The target is a CdiI immunity protein domain-containing protein from Pseudonocardiaceae.

Target sequence: MNDQITPHEQRTQALRDLVELRIPVRAATSALSRFNWDSEDELVPLTRGDAIRVLRGYLDQTLNTEDIQLWAESLEGRDDVGREPGFADQLTEFLFEVATPELAGPLTPELAQRWIATFSTGSTHK

Starting minibinder sequence: PRRYFRRRRDRREEVLDRLKQFLFILREEAENITDRKGKEILMEVIPKVEFKIRRYRERRRRSNQ

The predicted pose of the binder on its target:
């Protein structure tokens, strides 16, 4: 990697670090805080695999509820984060639910397992 | 009948609009509910949603200036 990483490339890398959990959530959100949420382009997709990874981190206790809420809050309102084709509505609902325990209540193992099932099989009967 | 692909989604505004819709519903329910425990729950939740809306509004995008 060269020393001349453009702001656009820095933004994309920071997004990838957060979406894919390449570094701790708080560090990734801090790195992103200086970049706009608005974008004409989606720079990094959010996939079902990314969601499953976060949910499994919750279930195996490597991510706590606060980390997951911060992860979702940091992603759901960003235009530069896409959604896996065919699953955009489901991923958006997932993010809102996890980001908004004020309305949805805290994430539970049962809810996490239901989302994993949903994302593992796609839309029920499509 | 819809604005198909008129422009990319403004996801921050979509989240804010959704939160504001919930806030409106919560306030209406709090005015009409007769169950004391239910009212206490609503009165606890409403300020949390208001705070979340304020936090999302305060997330500023970086300007060209």

Nothing here is measured: every structure and every effect on binding is a computed prediction.

## Mutant 1: positions 5 and 63

Is a binder with F to P at position 5 and S to G at position 63 worth pursuing? No, it is predicted to bind far worse than the starting design. Loop position 5 makes no lasting contact either way, and position 63 in helix 2 only grazes the target. Yet the binder shifts, and its R8 leaves target E40. Proline and glycine may alter the backbone's preferred shape.

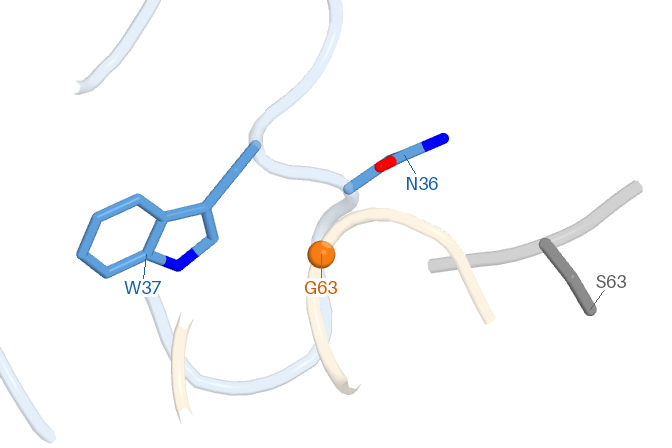
S to G at position 63 near target N36 and W37, with the old binder overlaid on the new pose (old side chain gray, new orange, target blue). In every panel, a dashed line is a polar contact in that particular model; the discussion ignores those that don't recur across predictions.

## Mutant 2: positions 11 and 56

Do R to N at position 11 and Y to K at position 56 give a stronger or weaker binder? Neither, predicted binding is about level. In helix 1, N11 gives up arginine's salt bridge to target E42 but hydrogen-bonds to the backbone of target R78. In helix 2, K56 replaces a hydrogen bond to target E76 with a salt bridge. Gains may offset losses, and neither mutation is kept.

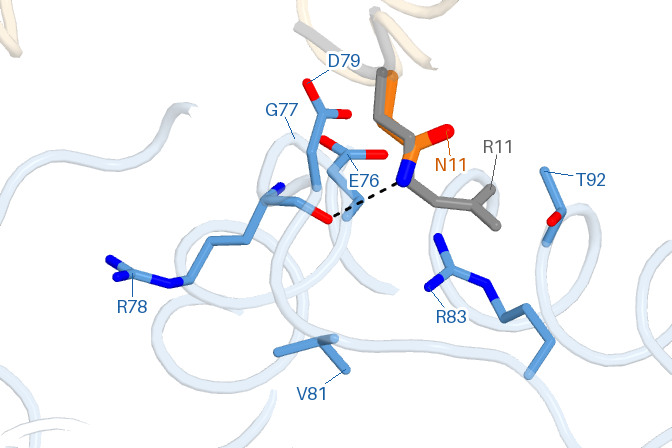
R to N at position 11, beside target G77, R78, D79 and R83.

## Mutant 3: positions 18, 26 and 56

Do R to Q at position 18, L to I at position 26 and Y to M at position 56 make the binder stickier? No, it is predicted to be far less sticky, and it cannot be placed reliably. Glutamine cannot reproduce the salt bridge from R18 in helix 1 to target E93, nor methionine the hydrogen bond to target E76. Binder L26 only brushes target L103 to begin with.

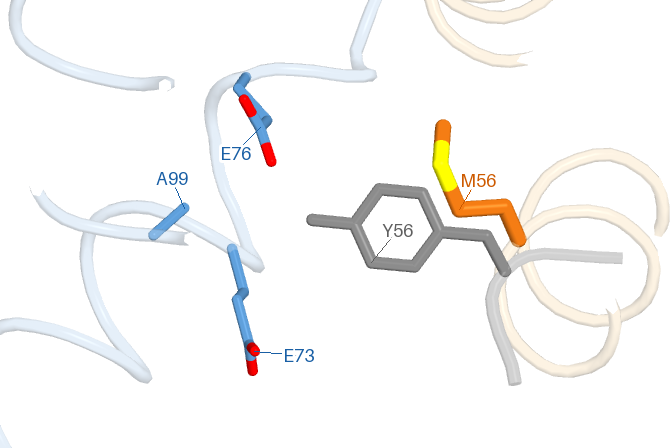
Y to M at position 56, overlaid on the earlier pose near target E73, E76 and A99.

## Mutant 4: positions 8 and 18

Do R to H at position 8 and R to M at position 18 damage binding? They do, predicted binding suffers badly, and no dependable pose emerges. The original loop R8 hydrogen-bonds to the backbone of target E40, while binder R18 pairs with target E93 and rests on F96. Losing both positive charges plausibly hurts against this acidic surface.

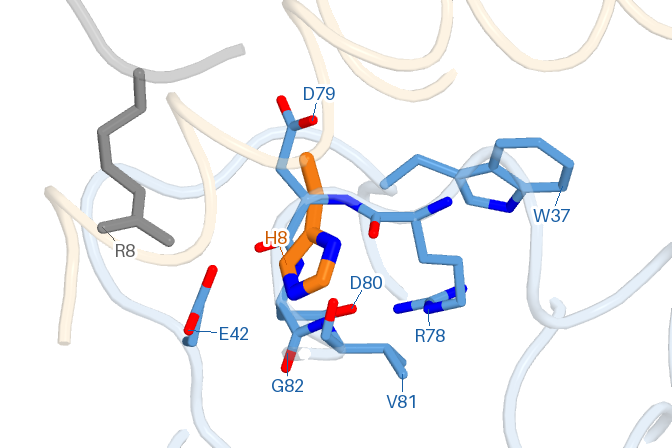
R to H at position 8, overlaid on the earlier pose near target W37, E42 and D79.

## Mutant 5: positions 12 and 15

Is binding preserved, improved or reduced after R to Q at position 12 and V to N at position 15? It is predicted to be greatly reduced. In helix 1, R12 lies against target W37 and G77, and V15 against target E76. The mutant sits differently, with Q12 hardly reaching the target and N15 meeting target F96. These polar amides may pack less well.

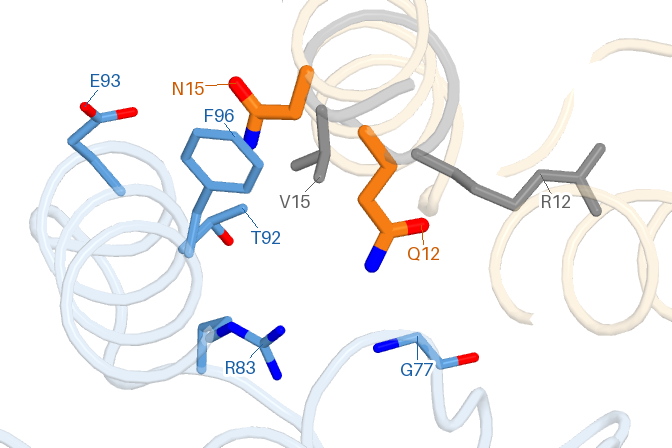
R to Q at position 12 and V to N at position 15 near target G77 and F96, with the old binder overlaid on the new pose.

## Mutant 6: positions 56 and 59

Is the mutant with Y to N at position 56 and R to K at position 59 worth pursuing? Not for binding, which is predicted to be about unchanged. In helix 2, N56 loses contact with target E76, and K59 leaves target W37 and just grazes E73. The original contacts therefore look dispensable, though the starting design remains the best design so far.

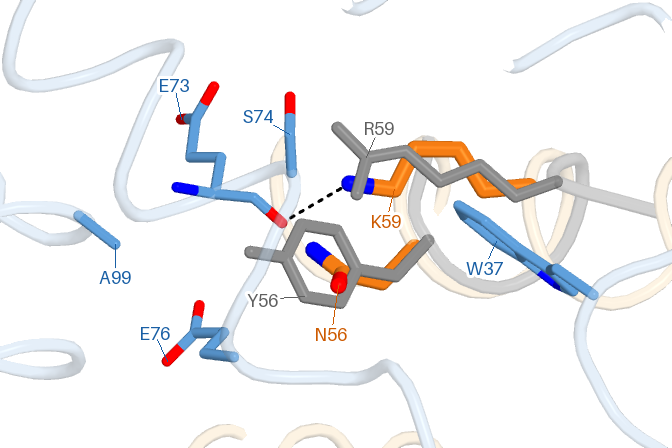
Y to N at position 56 and R to K at position 59, near target W37, E73 and E76.

## Mutant 7: positions 8 and 10

Do R to L at position 8 and D to E at position 10 give a stronger or weaker binder? Much weaker, by prediction, with no trustworthy placement. Leucine removes the loop's positive charge beside target E40, while E10 in helix 1 retains the negative charge that D10 holds near target D79. Poorer charge matching is a possible cause.

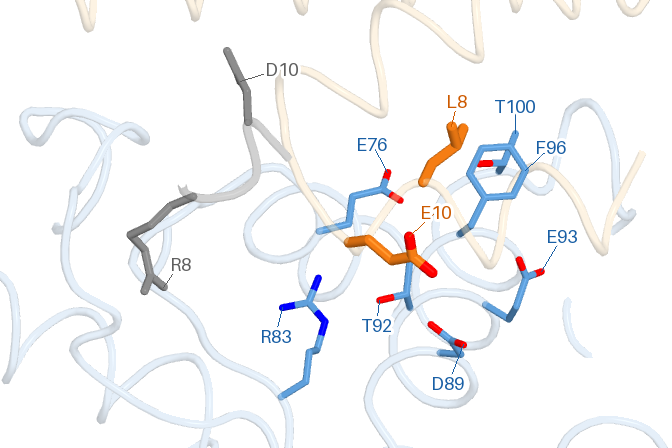
R to L at position 8 and D to E at position 10, overlaid on the earlier pose with target E76, R83 and E93.

## Mutant 8: positions 11, 17 and 59

Do R to K at position 11, D to A at position 17 and R to I at position 59 make the binder stickier? No, it is modelled as far less sticky, and its pose is uncertain. Originally, R11 pairs with target E42, R59 leans on target W37, and D17 in helix 1 has no steady partner. Mutants 2 and 6 each replace one of these arginines harmlessly, so the contacts alone do not explain the drop.

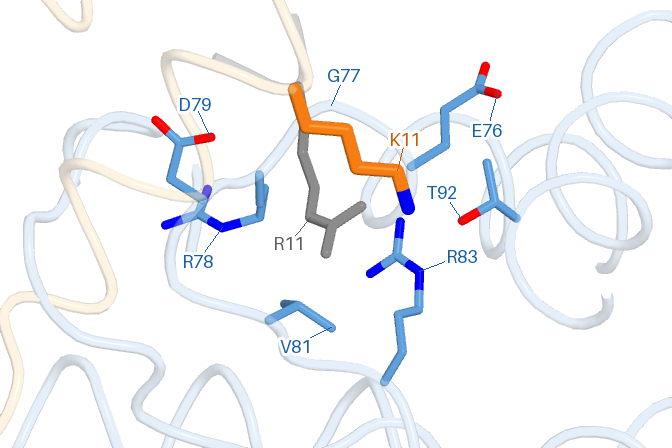
R to K at position 11, overlaid on the earlier pose near target G77, R78 and R83.

## Mutant 9: positions 26, 48 and 56

Do L to Y at position 26, K to Q at position 48 and Y to F at position 56 damage binding? They do, computed binding falls sharply. Binder Y26 settles against target L103, and Q48 in helix 2 still touches target E102. However, F56 lacks the hydroxyl that bonds to target E76, and binder K52 loses its salt bridge to target E102. Since mutant 6 tolerates losing that hydrogen bond, the cause may lie elsewhere.

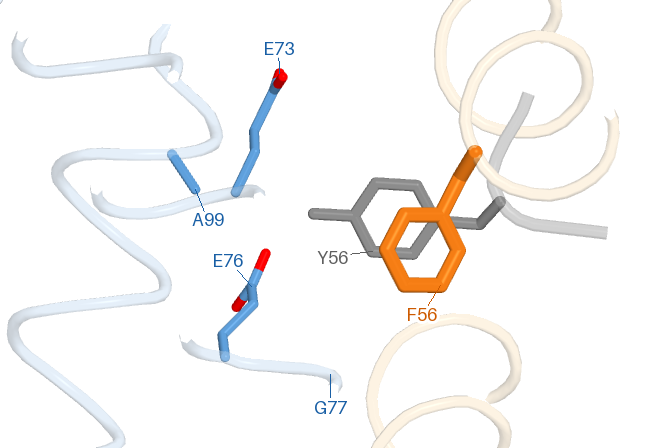
Y to F at position 56, near target E73, E76 and G77.

## Mutant 10: positions 9, 11 and 15

Is binding preserved, improved or reduced after R to Y at positions 9 and 11 and V to K at position 15? Reduced, in the prediction. Loop Y9 finds no steady partner, and the binder shifts as Y11 and K15 both engage target E76 and F96. The salt bridge to target E42 goes, as does the backbone hydrogen bond between binder R12 and target G77. The new contacts apparently do not compensate.

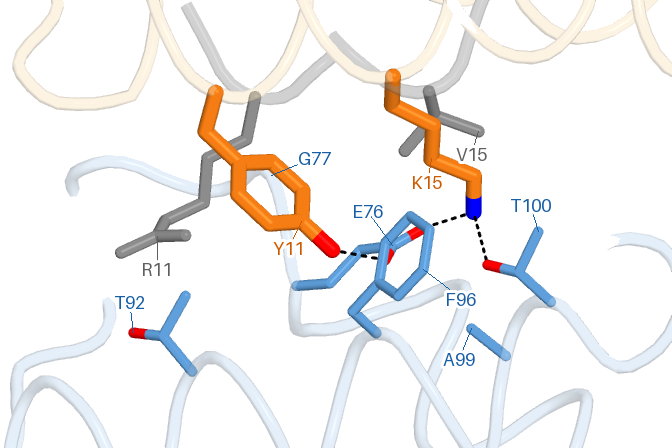
R to Y at position 11 and V to K at position 15 near target E76, F96 and T100, with the old binder overlaid on the new pose.

## Mutant 11: positions 8 and 11

Is the mutant with R to F at position 8 and R to K at position 11 worth pursuing? No, it is expected to bind far worse, and it has no reliable pose. Phenylalanine removes the charge beside target E40. Lysine stays positive but may fit differently from arginine against target G77, R78 and R83. The two effects cannot be separated.

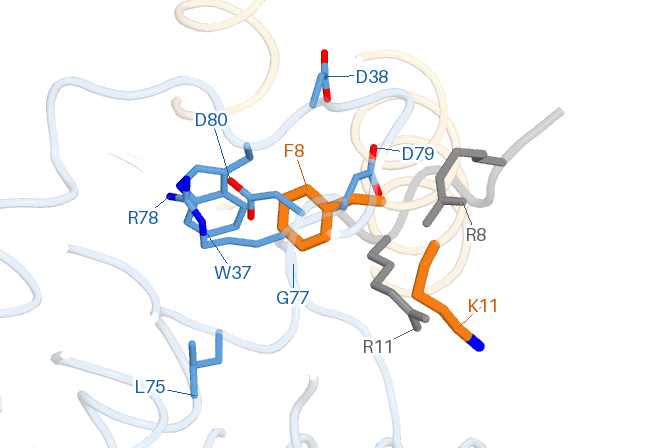
R to F at position 8 and R to K at position 11, overlaid on the earlier pose near target W37, G77 and D79.

## Mutant 12: positions 8, 52 and 55

Do R to G at position 8, K to N at position 52 and R to K at position 55 give a stronger or weaker binder? Far weaker, as computed, with its placement unresolved. In helix 2, K52 normally bridges target E73 and E102, and R55 also pairs with target E73. Neutral asparagine cannot form salt bridges, although losing binder R8 could matter as much.

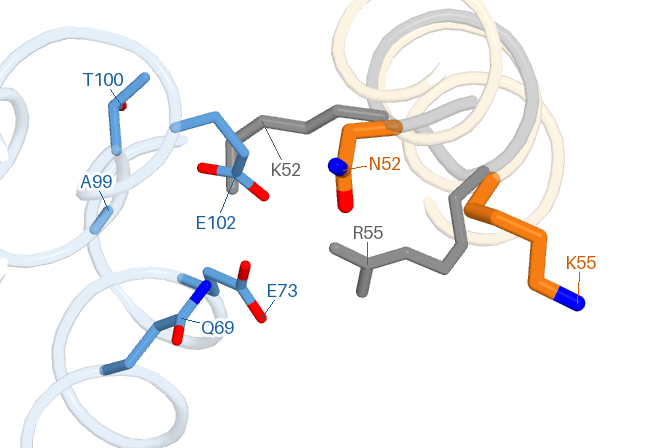
K to N at position 52 and R to K at position 55, overlaid on the earlier pose near target E73 and E102.

## Mutant 13: positions 9 and 48

Do R to F at position 9 and K to I at position 48 make the binder stickier? No, it is predicted to be much less sticky, and no convincing pose appears. Loop R9 only skims target D79, whereas binder K48 lies against target E102. A branched, nonpolar isoleucine may suit that acidic neighbor poorly.

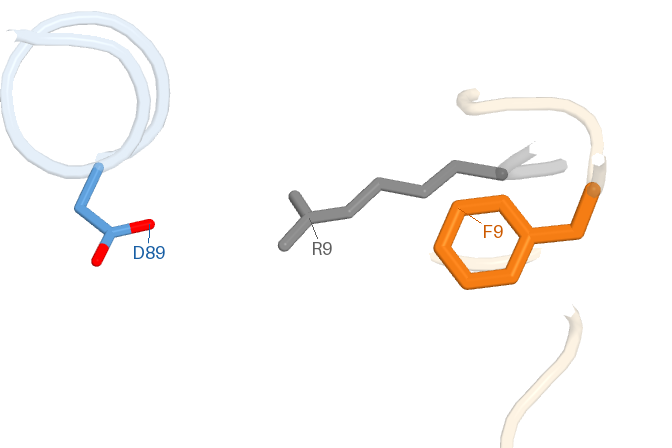
R to F at position 9, overlaid on the earlier pose with target D89.

## Mutant 14: positions 52 and 56

Do K to R at position 52 and Y to I at position 56 damage binding? They don't, predicted binding is about stable. Binder R52 trades salt bridges to target E73 and E102 for one to target E76, which I56 no longer contacts. It also keeps the hydrogen bond to the backbone of target A99. Positive charge here may matter more than its exact partner. Neither mutation is carried forward.

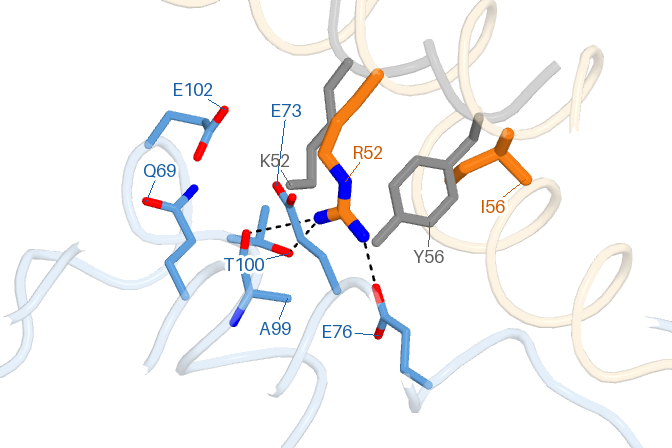
K to R at position 52 and Y to I at position 56, near target E73, E76, A99 and E102.

## Mutant 15: positions 9 and 12

Is binding preserved, improved or reduced after R to F at position 9 and R to M at position 12? Predicted binding is improved, and this becomes the best design so far. Binder M12 preserves the packing against target W37 and G77 and the backbone hydrogen bond to G77, while F9 makes only glancing contact. Elsewhere, binder R11 gains a hydrogen bond to the backbone of target V81, and binder R60 and N64 engage target D38. Methionine's flexible, nonpolar chain plausibly suits the tryptophan, but neither mutation is tested alone.

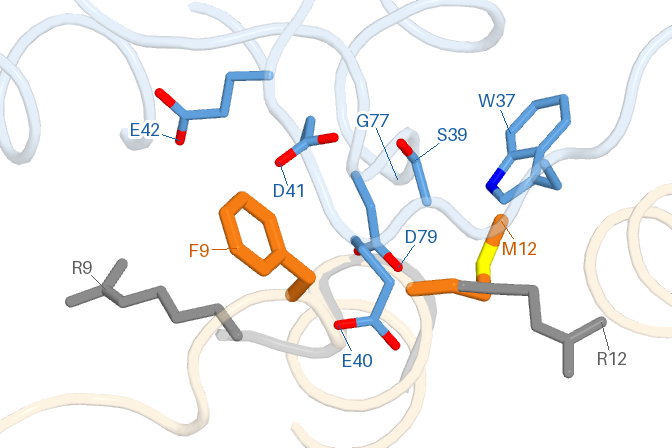
R to F at position 9 and R to M at position 12, near target W37, E40, G77 and D79.

## Mutant 16: positions 10, 22 and 64

Is adding D to R at position 10, F to H at position 22 and N to L at position 64 worth pursuing? Yes, it is predicted to bind better than mutant 15, and all three mutations are kept. Binder R10 makes a backbone hydrogen bond to target D79, and H22 in helix 1 keeps a ring against target F96 and L103. Binder L64 and R60 let go of target D38, but loop R6 now pairs with it, and binder F9 settles against target W37. Reversing the charge at position 10 may help the loop approach this acidic patch, though the gain belongs to the set.

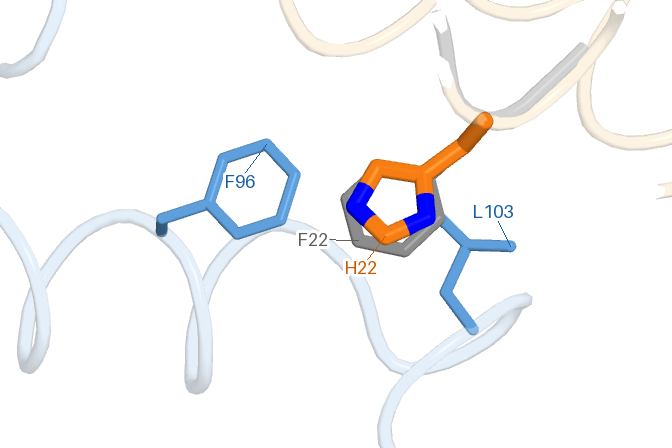
F to H at position 22, beside target F96 and L103.

## What the predictions favor

The best design overall is mutant 16, which carries F9, R10, M12, H22 and L64. Its interface is confidently modelled, and it is predicted to bind better than the start.

Final sequence: PRRYFRRRFRRMEEVLDRLKQHLFILREEAENITDRKGKEILMEVIPKVEFKIRRYRERRRRSLQ

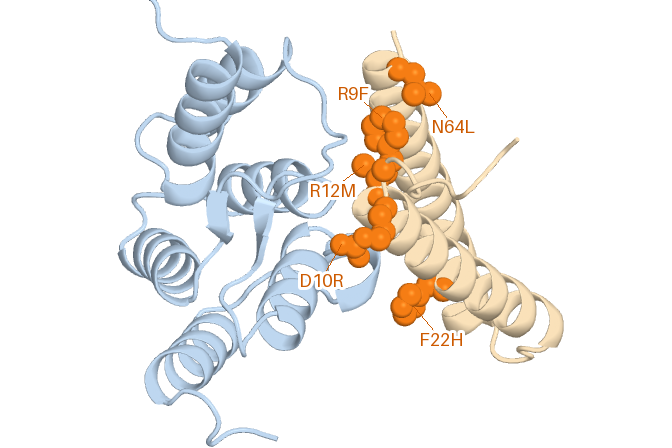
The final complex, with the target pale blue, the binder pale orange and side chains that differ from the start as orange spheres.

The predictions favor positive side chains facing this target's acidic residues: binder R6 and R8 at target D38 and E40, R18 at target E93, K48 beside target E102, and lysine or arginine at position 52 among the target's glutamates. Binder R11 pairs with target E42, though asparagine is tolerated there in one combination.

They also favor close packing: a long side chain such as methionine at position 12 against target W37 and G77, valine at 15 against target E76, and a ring at 22 against target F96 and L103. Binder L19 and V49 share that last patch but are never varied. Positions 56 and 59 appear more forgiving.

The predictions argue against replacing binder R8, R18 or K48, against lysine at position 11, and against polar replacements for V15. Every mutant with such a change fares worse, but each also carries other mutations, so these cautions remain inferences.